Student: Here is a nanobody designed against the type IV pilus assembly protein PilP from Rhodobacterales.

Target: MAESQTPKNVADTATIRAEIDLRRLSLLGVMGTEENPSALLRLPSGETAKVEPGTQVGRQVVAAIDDRGLALADHTGRTTWIQMPETRRGS

Starting design: QVQLQESGGGLVQAGGSLTLSCAVSGLTFRLPAIGWFRQAPGKEREFVAAILWRGSTTYYTDSVKGRFTISRDNAKNTVFLQMNSLKPEDTAVYYCAAHLLSGDFNIGDPSAVDYWGQGTQVTVSS

Backbone model:
């Protein structure tokens, strides 16, 4: 975070969102069909975003979504798995 | 439950072009990515190109960038590798490869591939 540069419209979402902390991303739900899945994420900012395969999240792209979670891919092809939180082991 | 079937390999002169196809069957809409690796005699399998199954994001190894183009036709469940300006060093067996959703992995890492095709030979003569 640029601690010296607060409330500036120049430091918009493009600059800050390029550095999203994936460890603070939460997967709230998965929805849609197997052919057209989507997911609801809670961003580190506290905002909620609906995503689908191909959606850009920070410097990552949603590569795939299933009922267990989603995969984010970076520009080098490395993926990070975001797991759906367990709901009392309901399945 | 994913099957990959390559086609389009063959013998071509240096400077020529060739299009490889990979027909994908099974639960293709759930794959994060699908792509191509190649293996020359005596060498390890190396990454060539990959495409995310959804969206337009593609990845290429440096030695093919600008010469090869990966694309897909989701209606036909087929991935294509257009190879232009072929060189003798492109000679290899080309394998279609697919990853499942199974945690963290690197799209370009052959040890992370869940499904391989049988391979198709590409030979570029000088």
């Amino acid at each position: 975070m640029a601690e010296s540069q607060t409330p500036k419209n120049v430091a918009d979402t493009a600059t800050i969102r390029a550095e999203i902390d994936l460890r603070r991303l939460s997967l709230l739900g998965v929805m849609g069909t197997e052919e057209n899945p989507s997911a609801l994420l809670r961003l580190p900012s506290g905002e909620t975003a609906k995503v689908e395969p191909g959606t850009q999240v920070g410097r990552q792209v949603v590569a795939a979504i299933d009922d267990r979670g989603l995969a984010l891919a970076d520009h080098t092809g490395r993926t990070t798995w975001i797991q759906m939180p367990e709901t009392r082991r309901g399945s | 439950q994913v099957q990959l079937q390559e086609s389009g390999g063959g013998l071509v002169q240096a400077g020529g072009s060739l299009t490889l196809s990979c027909a994908v069957s099974g639960l293709t809409f759930r794959l994060p990515a699908i792509g191509w690796f190649r293996q020359a005699p005596g060498k390890e399998r190396e990454f060539v190109a990959a495409i995310l199954w959804r969206g337009s994001t593609t990845y290429y190894t440096d030695s093919v960038k600008g010469r090869f183009t990966i694309s897909r036709d989701n209606a036909k469940n087929t991935v294509f590798l257009q190879m232009n300006s072929l060189k003798p060093e492109d000679t290899a067996v080309y394998y279609c490869a697919a990853h499942l959703l199974s945690g963290d992995f690197n799209i370009g890492d052959p040890s992370a591939v869940d499904y391989w095709g049988q391979g198709t030979q590409v030979t570029v003569s000088s």

How does it sit?

Tutor: Every structure and outcome here is a computational prediction, not an assay result. Numbering runs sequentially along each chain, not by an antibody scheme. In CDR3, F105 and I107 pair backbones with the target's strand at T79 and G77, while L101 rests against its A64, D66 and W81. In CDR2, L52 covers the target's V61 and A63, and Y59 lies along its D74 to G77 turn. CDR1 reaches the target's E34, E35 and A64.

Student: What does I to K at position 107 of the binder do?

Tutor: Predicted binding is much weaker, with no reliable pose. I107 packs against the target's G77 and T79, and a flexible, charged lysine probably shelters that backbone pairing poorly.

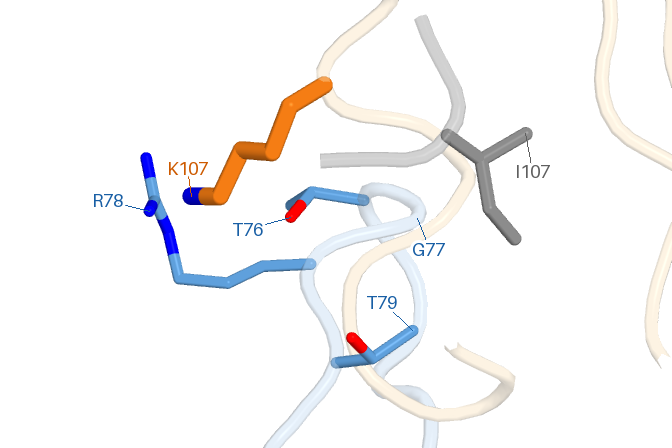
I to K at position 107, overlaid on the parent's pose near target T76 to T79, with the old side chain gray, the new one orange and the target blue. Only one of the repeated predictions is pictured each time, with dashes for its possible hydrogen bonds; the text follows the consensus of the predictions, so the two can differ.

Student: And I to T at position 107?

Tutor: It is predicted to be very damaging, and the placement becomes uncertain. Threonine keeps isoleucine's branching but is smaller and more polar, so branching alone seems insufficient.

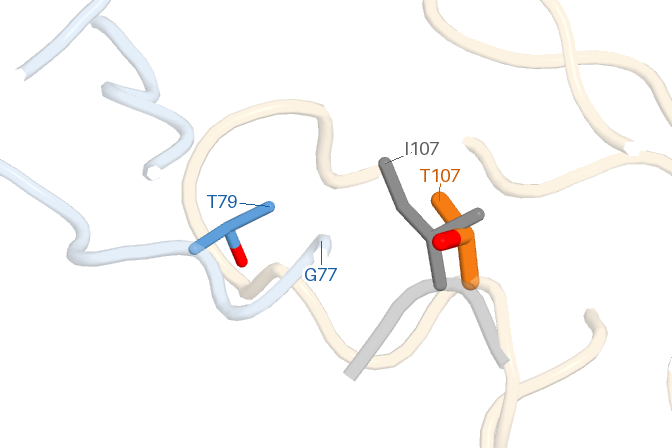
I to T at position 107, overlaid on the parent's pose beside target G77 and T79.

Student: What about R to Y at position 54 with D to T at position 104?

Tutor: Predicted binding is essentially unchanged. Y54 still leans on the target's P53 but lacks arginine's hydrogen bond to the E35 backbone. T104 gives up aspartate's bond to the target's W81 backbone and only grazes that strand. Neither bond appears essential.

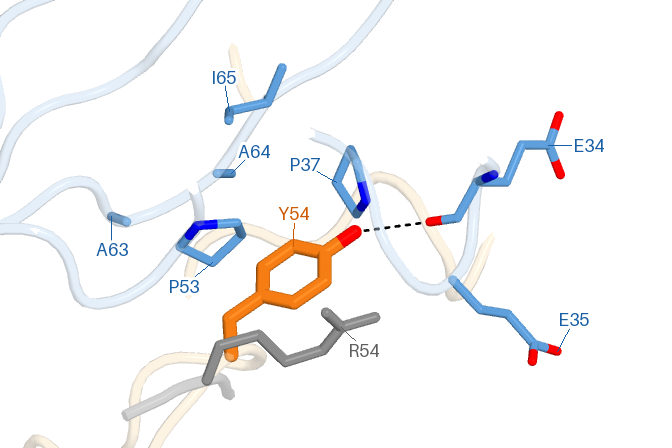
R to Y at position 54, with target residues including E35 and P53.

Student: Take F to V at position 29 with I to D at position 107.

Tutor: The pair is predicted to impair binding severely, leaving no dependable pose. Valine shrinks the CDR1 side chain lying on the target's E34 and E35, while aspartate puts a charge where isoleucine packs. Earlier designs make position 107 the suspect, but the effects cannot be separated.

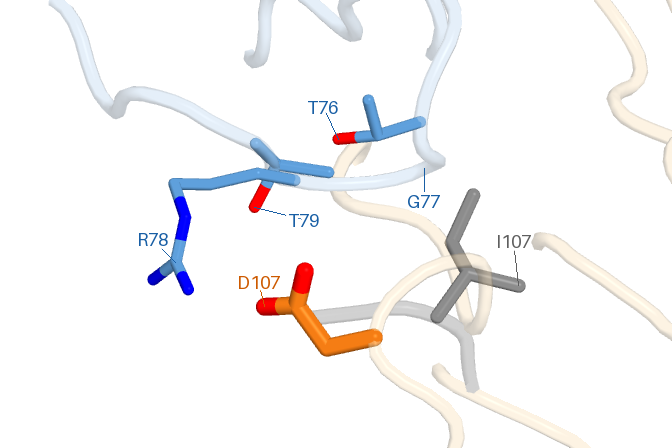
I to D at position 107, overlaid on the parent's pose near target T76 to T79.

Student: How does Y to N at position 59 fare?

Tutor: Predicted binding is greatly reduced, and no clear pose emerges. Y59 hydrogen-bonds to the target's D74 backbone and lies against H75, T76 and G77. Asparagine can form hydrogen bonds too, but probably lacks the reach and broad face.

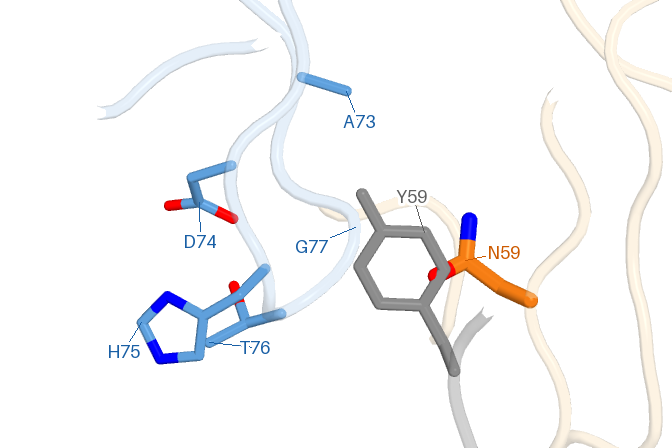
Y to N at position 59, beside target A73 to G77.

Student: And F to L at position 105 with I to A at position 107?

Tutor: Predicted binding is far weaker, without a settled pose. Both CDR3 residues that pair with the target's strand lose bulk, plausibly thinning the cover over G77 and T79. Either mutation could be responsible.

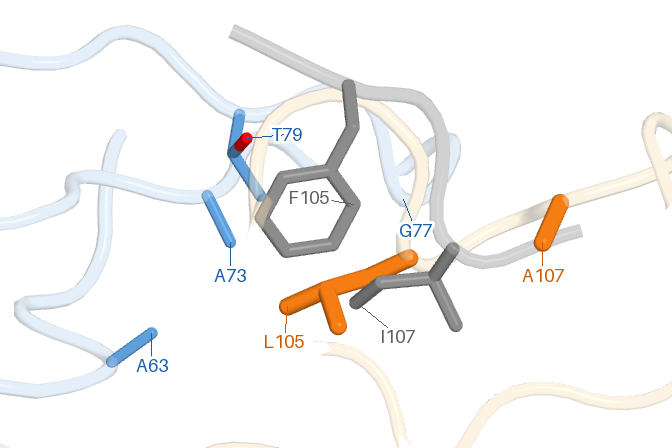
F to L at position 105 and I to A at position 107, overlaid on the parent's pose near target A63, A73, G77 and T79.

Student: What happens with I to Y at position 107?

Tutor: It is predicted to impair binding. Tyrosine keeps the backbone pairing with the target's G77 and the packing on G77 and T79. Elsewhere, the binder's P32 slides from target A64 to A63, and its L101 reaches A71. A ring may preserve the pose yet fit less well than isoleucine.

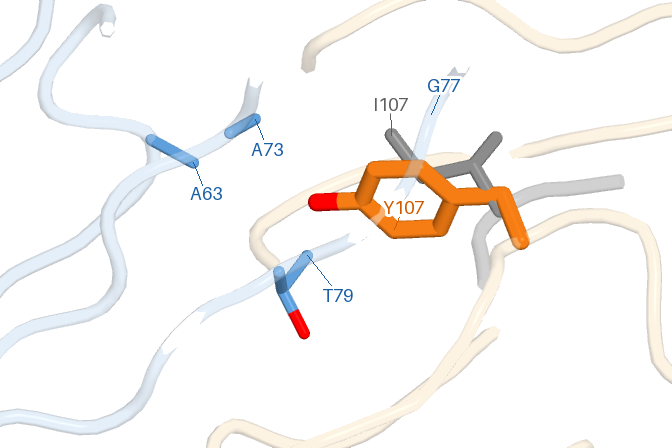
I to Y at position 107, near target A63, A73, G77 and T79.

Student: What of R to P at position 54 with D to E at position 104?

Tutor: These are predicted to be tolerated, with no real gain. Proline loses the bond to the target's E35 and only brushes P53. The longer E104 keeps the bond to the target's W81 backbone and adds packing on T80 and W81. Both positions seem permissive, although a loss and a gain could cancel.

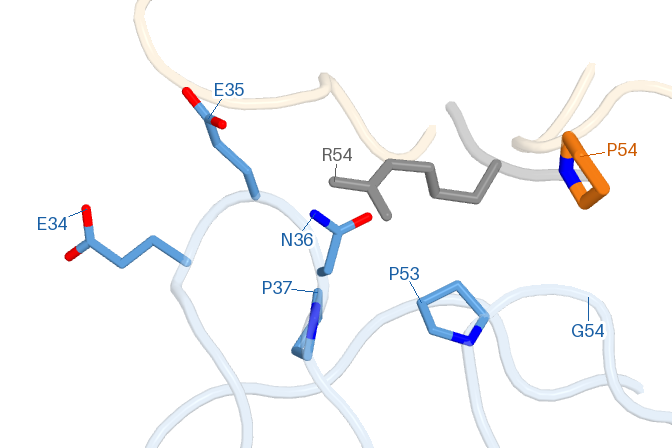
R to P at position 54, with target E34 to P37, P53 and G54.

Student: And T to N at position 57?

Tutor: Predicted binding stays about the same. This CDR2 threonine only skims the target's V61, and asparagine merely extends that light contact to A73, D74 and H75.

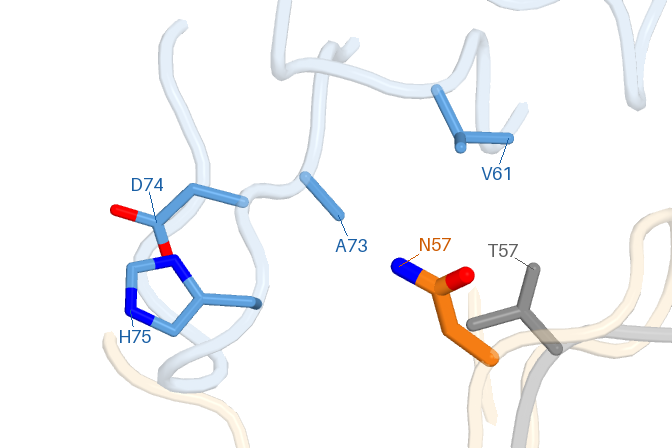
T to N at position 57, near target V61 and A73 to H75.

Student: How about G to R at position 55?

Tutor: Predicted binding is reduced. Glycine sits lightly by the target's G54, whereas arginine finds no lasting partner. The binder's W53 gains packing on target E35 and P53, but its R54 loses the bond to E35. Glycine's flexibility may help shape CDR2.

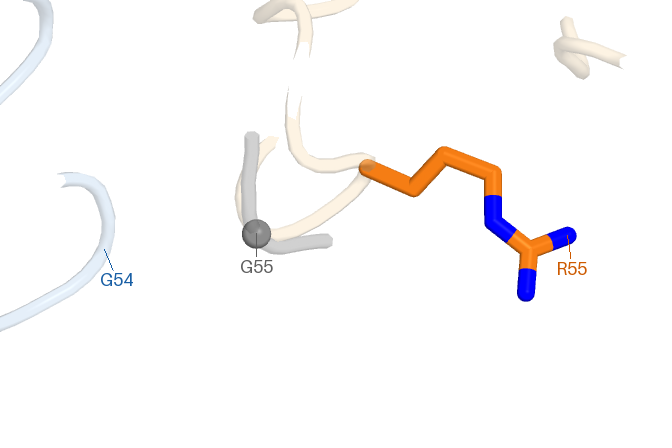
G to R at position 55, near target G54.

Student: What does F to S at position 105 do?

Tutor: It is predicted to be highly damaging, and no trustworthy pose remains. Serine could make the same backbone bonds to the target's T79, so the ring's packing probably holds them in place.

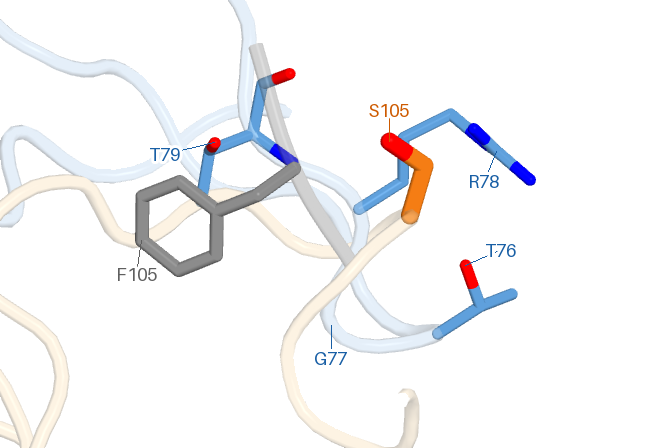
F to S at position 105, overlaid on the parent's pose near target T76 to T79.

Student: And L to E at position 52?

Tutor: Predicted binding is much weaker, with the docking unresolved. Leucine covers the target's nonpolar V61 and A63, where a carboxylate would likely shed water without finding a partner.

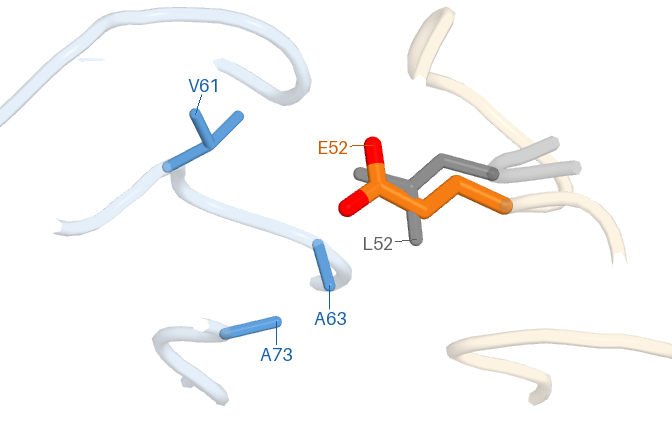
L to E at position 52, near target V61, A63 and A73.

Student: What about Y to W at position 59?

Tutor: Predicted binding is stronger, and this becomes the parent. Tryptophan keeps the bond to the target's D74 backbone and the packing on H75 and G77, while trading T76 for V61 and A73. Its larger ring probably covers more nonpolar surface.

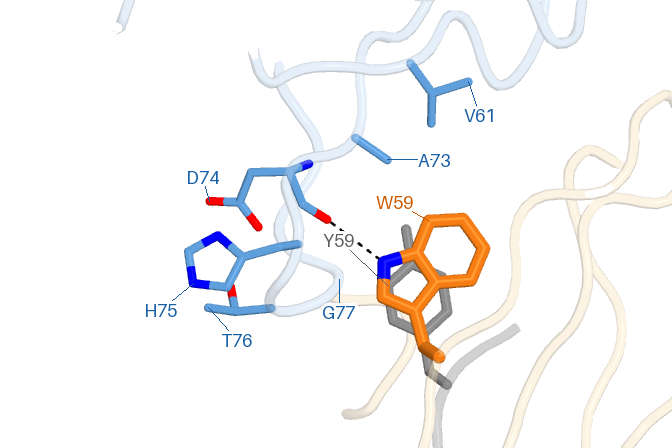
Y to W at position 59, with target V61 and A73 to G77.

Student: On that parent, what of W to Y at position 59 with G to T at position 103?

Tutor: Predicted binding is sharply reduced, with no convincing pose. The binder gives up tryptophan's wider footprint and a CDR3 glycine that grazes the target's T79 and W81. Tyrosine serves in the starting design, so the contacts do not explain so large a drop.

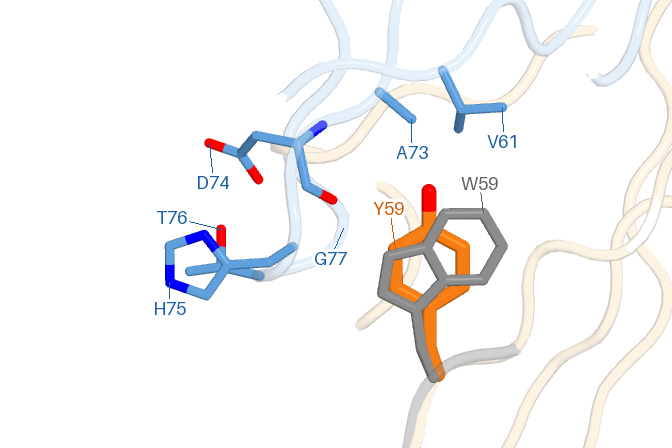
W to Y at position 59, overlaid on the parent's pose near target V61 and A73 to G77.

Student: And P to L at position 32 with G to T at position 103?

Tutor: The combination is predicted to be advantageous and becomes the parent, retaining W59. In CDR1, leucine packs on the target's A63 and A64 as proline does, and T103 remains peripheral. The binder's L101 gains target I65, while its W59 leaves V61 and its R30 loses a salt bridge to E34 and approaches the like-charged R68. Leucine may suit the alanine patch better, but neither mutation is isolated.

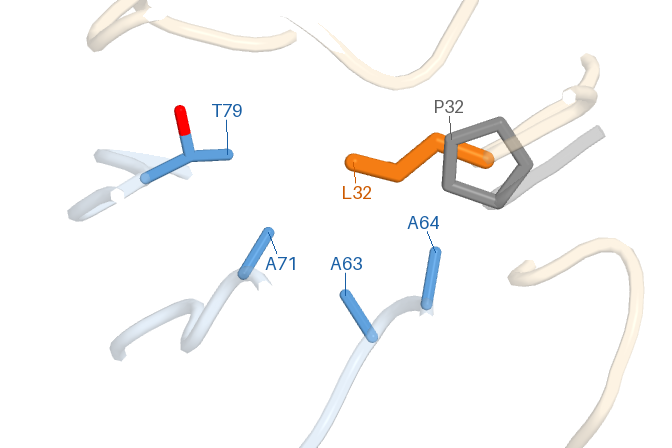
P to L at position 32, near target A63, A64, A71 and T79.

Student: What about F to R at position 29 with W to Y at position 59?

Tutor: Predicted binding is improved, and both mutations carry forward. Where phenylalanine only packs on the target's E34, R29 forms salt bridges with E34 and D67, hydrogen-bonds to E34 through its backbone, and packs on P37 and D66. Y59 keeps the bond to target D74, loses one to H75, and trades A73 for T76. Charge complementarity is a plausible cause, though the mutations come together. Tyrosine and T103 coexist here, so their earlier result seems to depend on context.

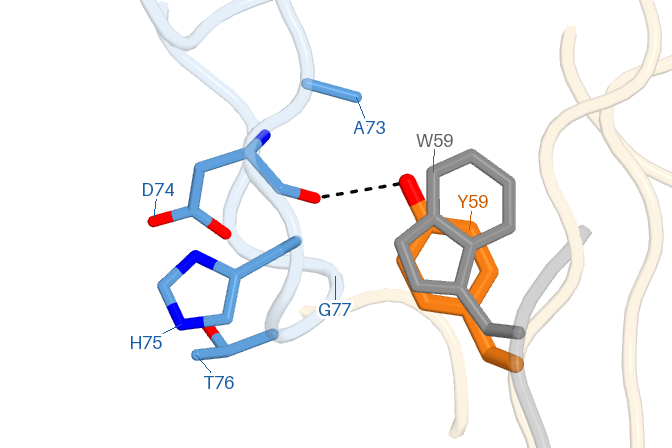
W to Y at position 59, beside target A73 to G77.

Student: And R to S at position 30 with L to T at position 52?

Tutor: They are predicted to impair binding greatly. Serine replaces arginine's salt bridge and packing at the target's D66 with a hydrogen bond. Threonine scarcely reaches the target's A63, which leucine covers. Either loss may matter.

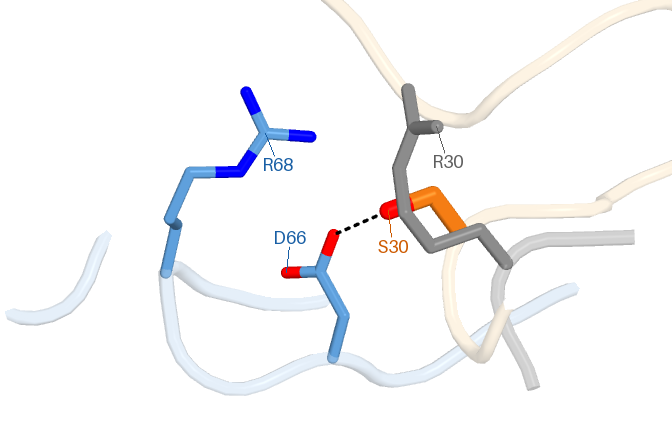
R to S at position 30, near target D66 and R68.

Student: Which design is best overall?

Tutor: The one carrying F to R at position 29, P to L at position 32 and G to T at position 103, with Y59 restored. Its predicted binding is far stronger than the starting design's, and its modelled interface is confident.

Final design: QVQLQESGGGLVQAGGSLTLSCAVSGLTRRLLAIGWFRQAPGKEREFVAAILWRGSTTYYTDSVKGRFTISRDNAKNTVFLQMNSLKPEDTAVYYCAAHLLSTDFNIGDPSAVDYWGQGTQVTVSS

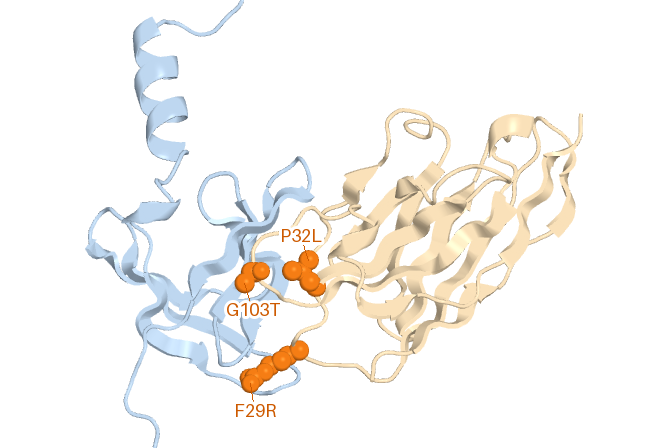
The final complex, with the target pale blue, the binder pale orange and side chains that differ from the start as orange spheres.

Student: So what does this target want from a binder?

Tutor: The predictions favor backbone pairing with the target's G77 and T79, supported by phenylalanine at binder position 105 and isoleucine at 107. They favor an aromatic at 59 against the target's D74 to G77 turn, and leucines at 32, 52 and 101 over the patch around its A63 and A64. Arginines at 29 and 30 appear to suit the target's acidic E34, D66 and D67, though neither is tested alone. Binder positions 54, 57 and 104 look flexible. The predictions argue against small, polar or charged replacements at 52, 105 and 107, tyrosine at 107, asparagine at 59 and arginine at 55.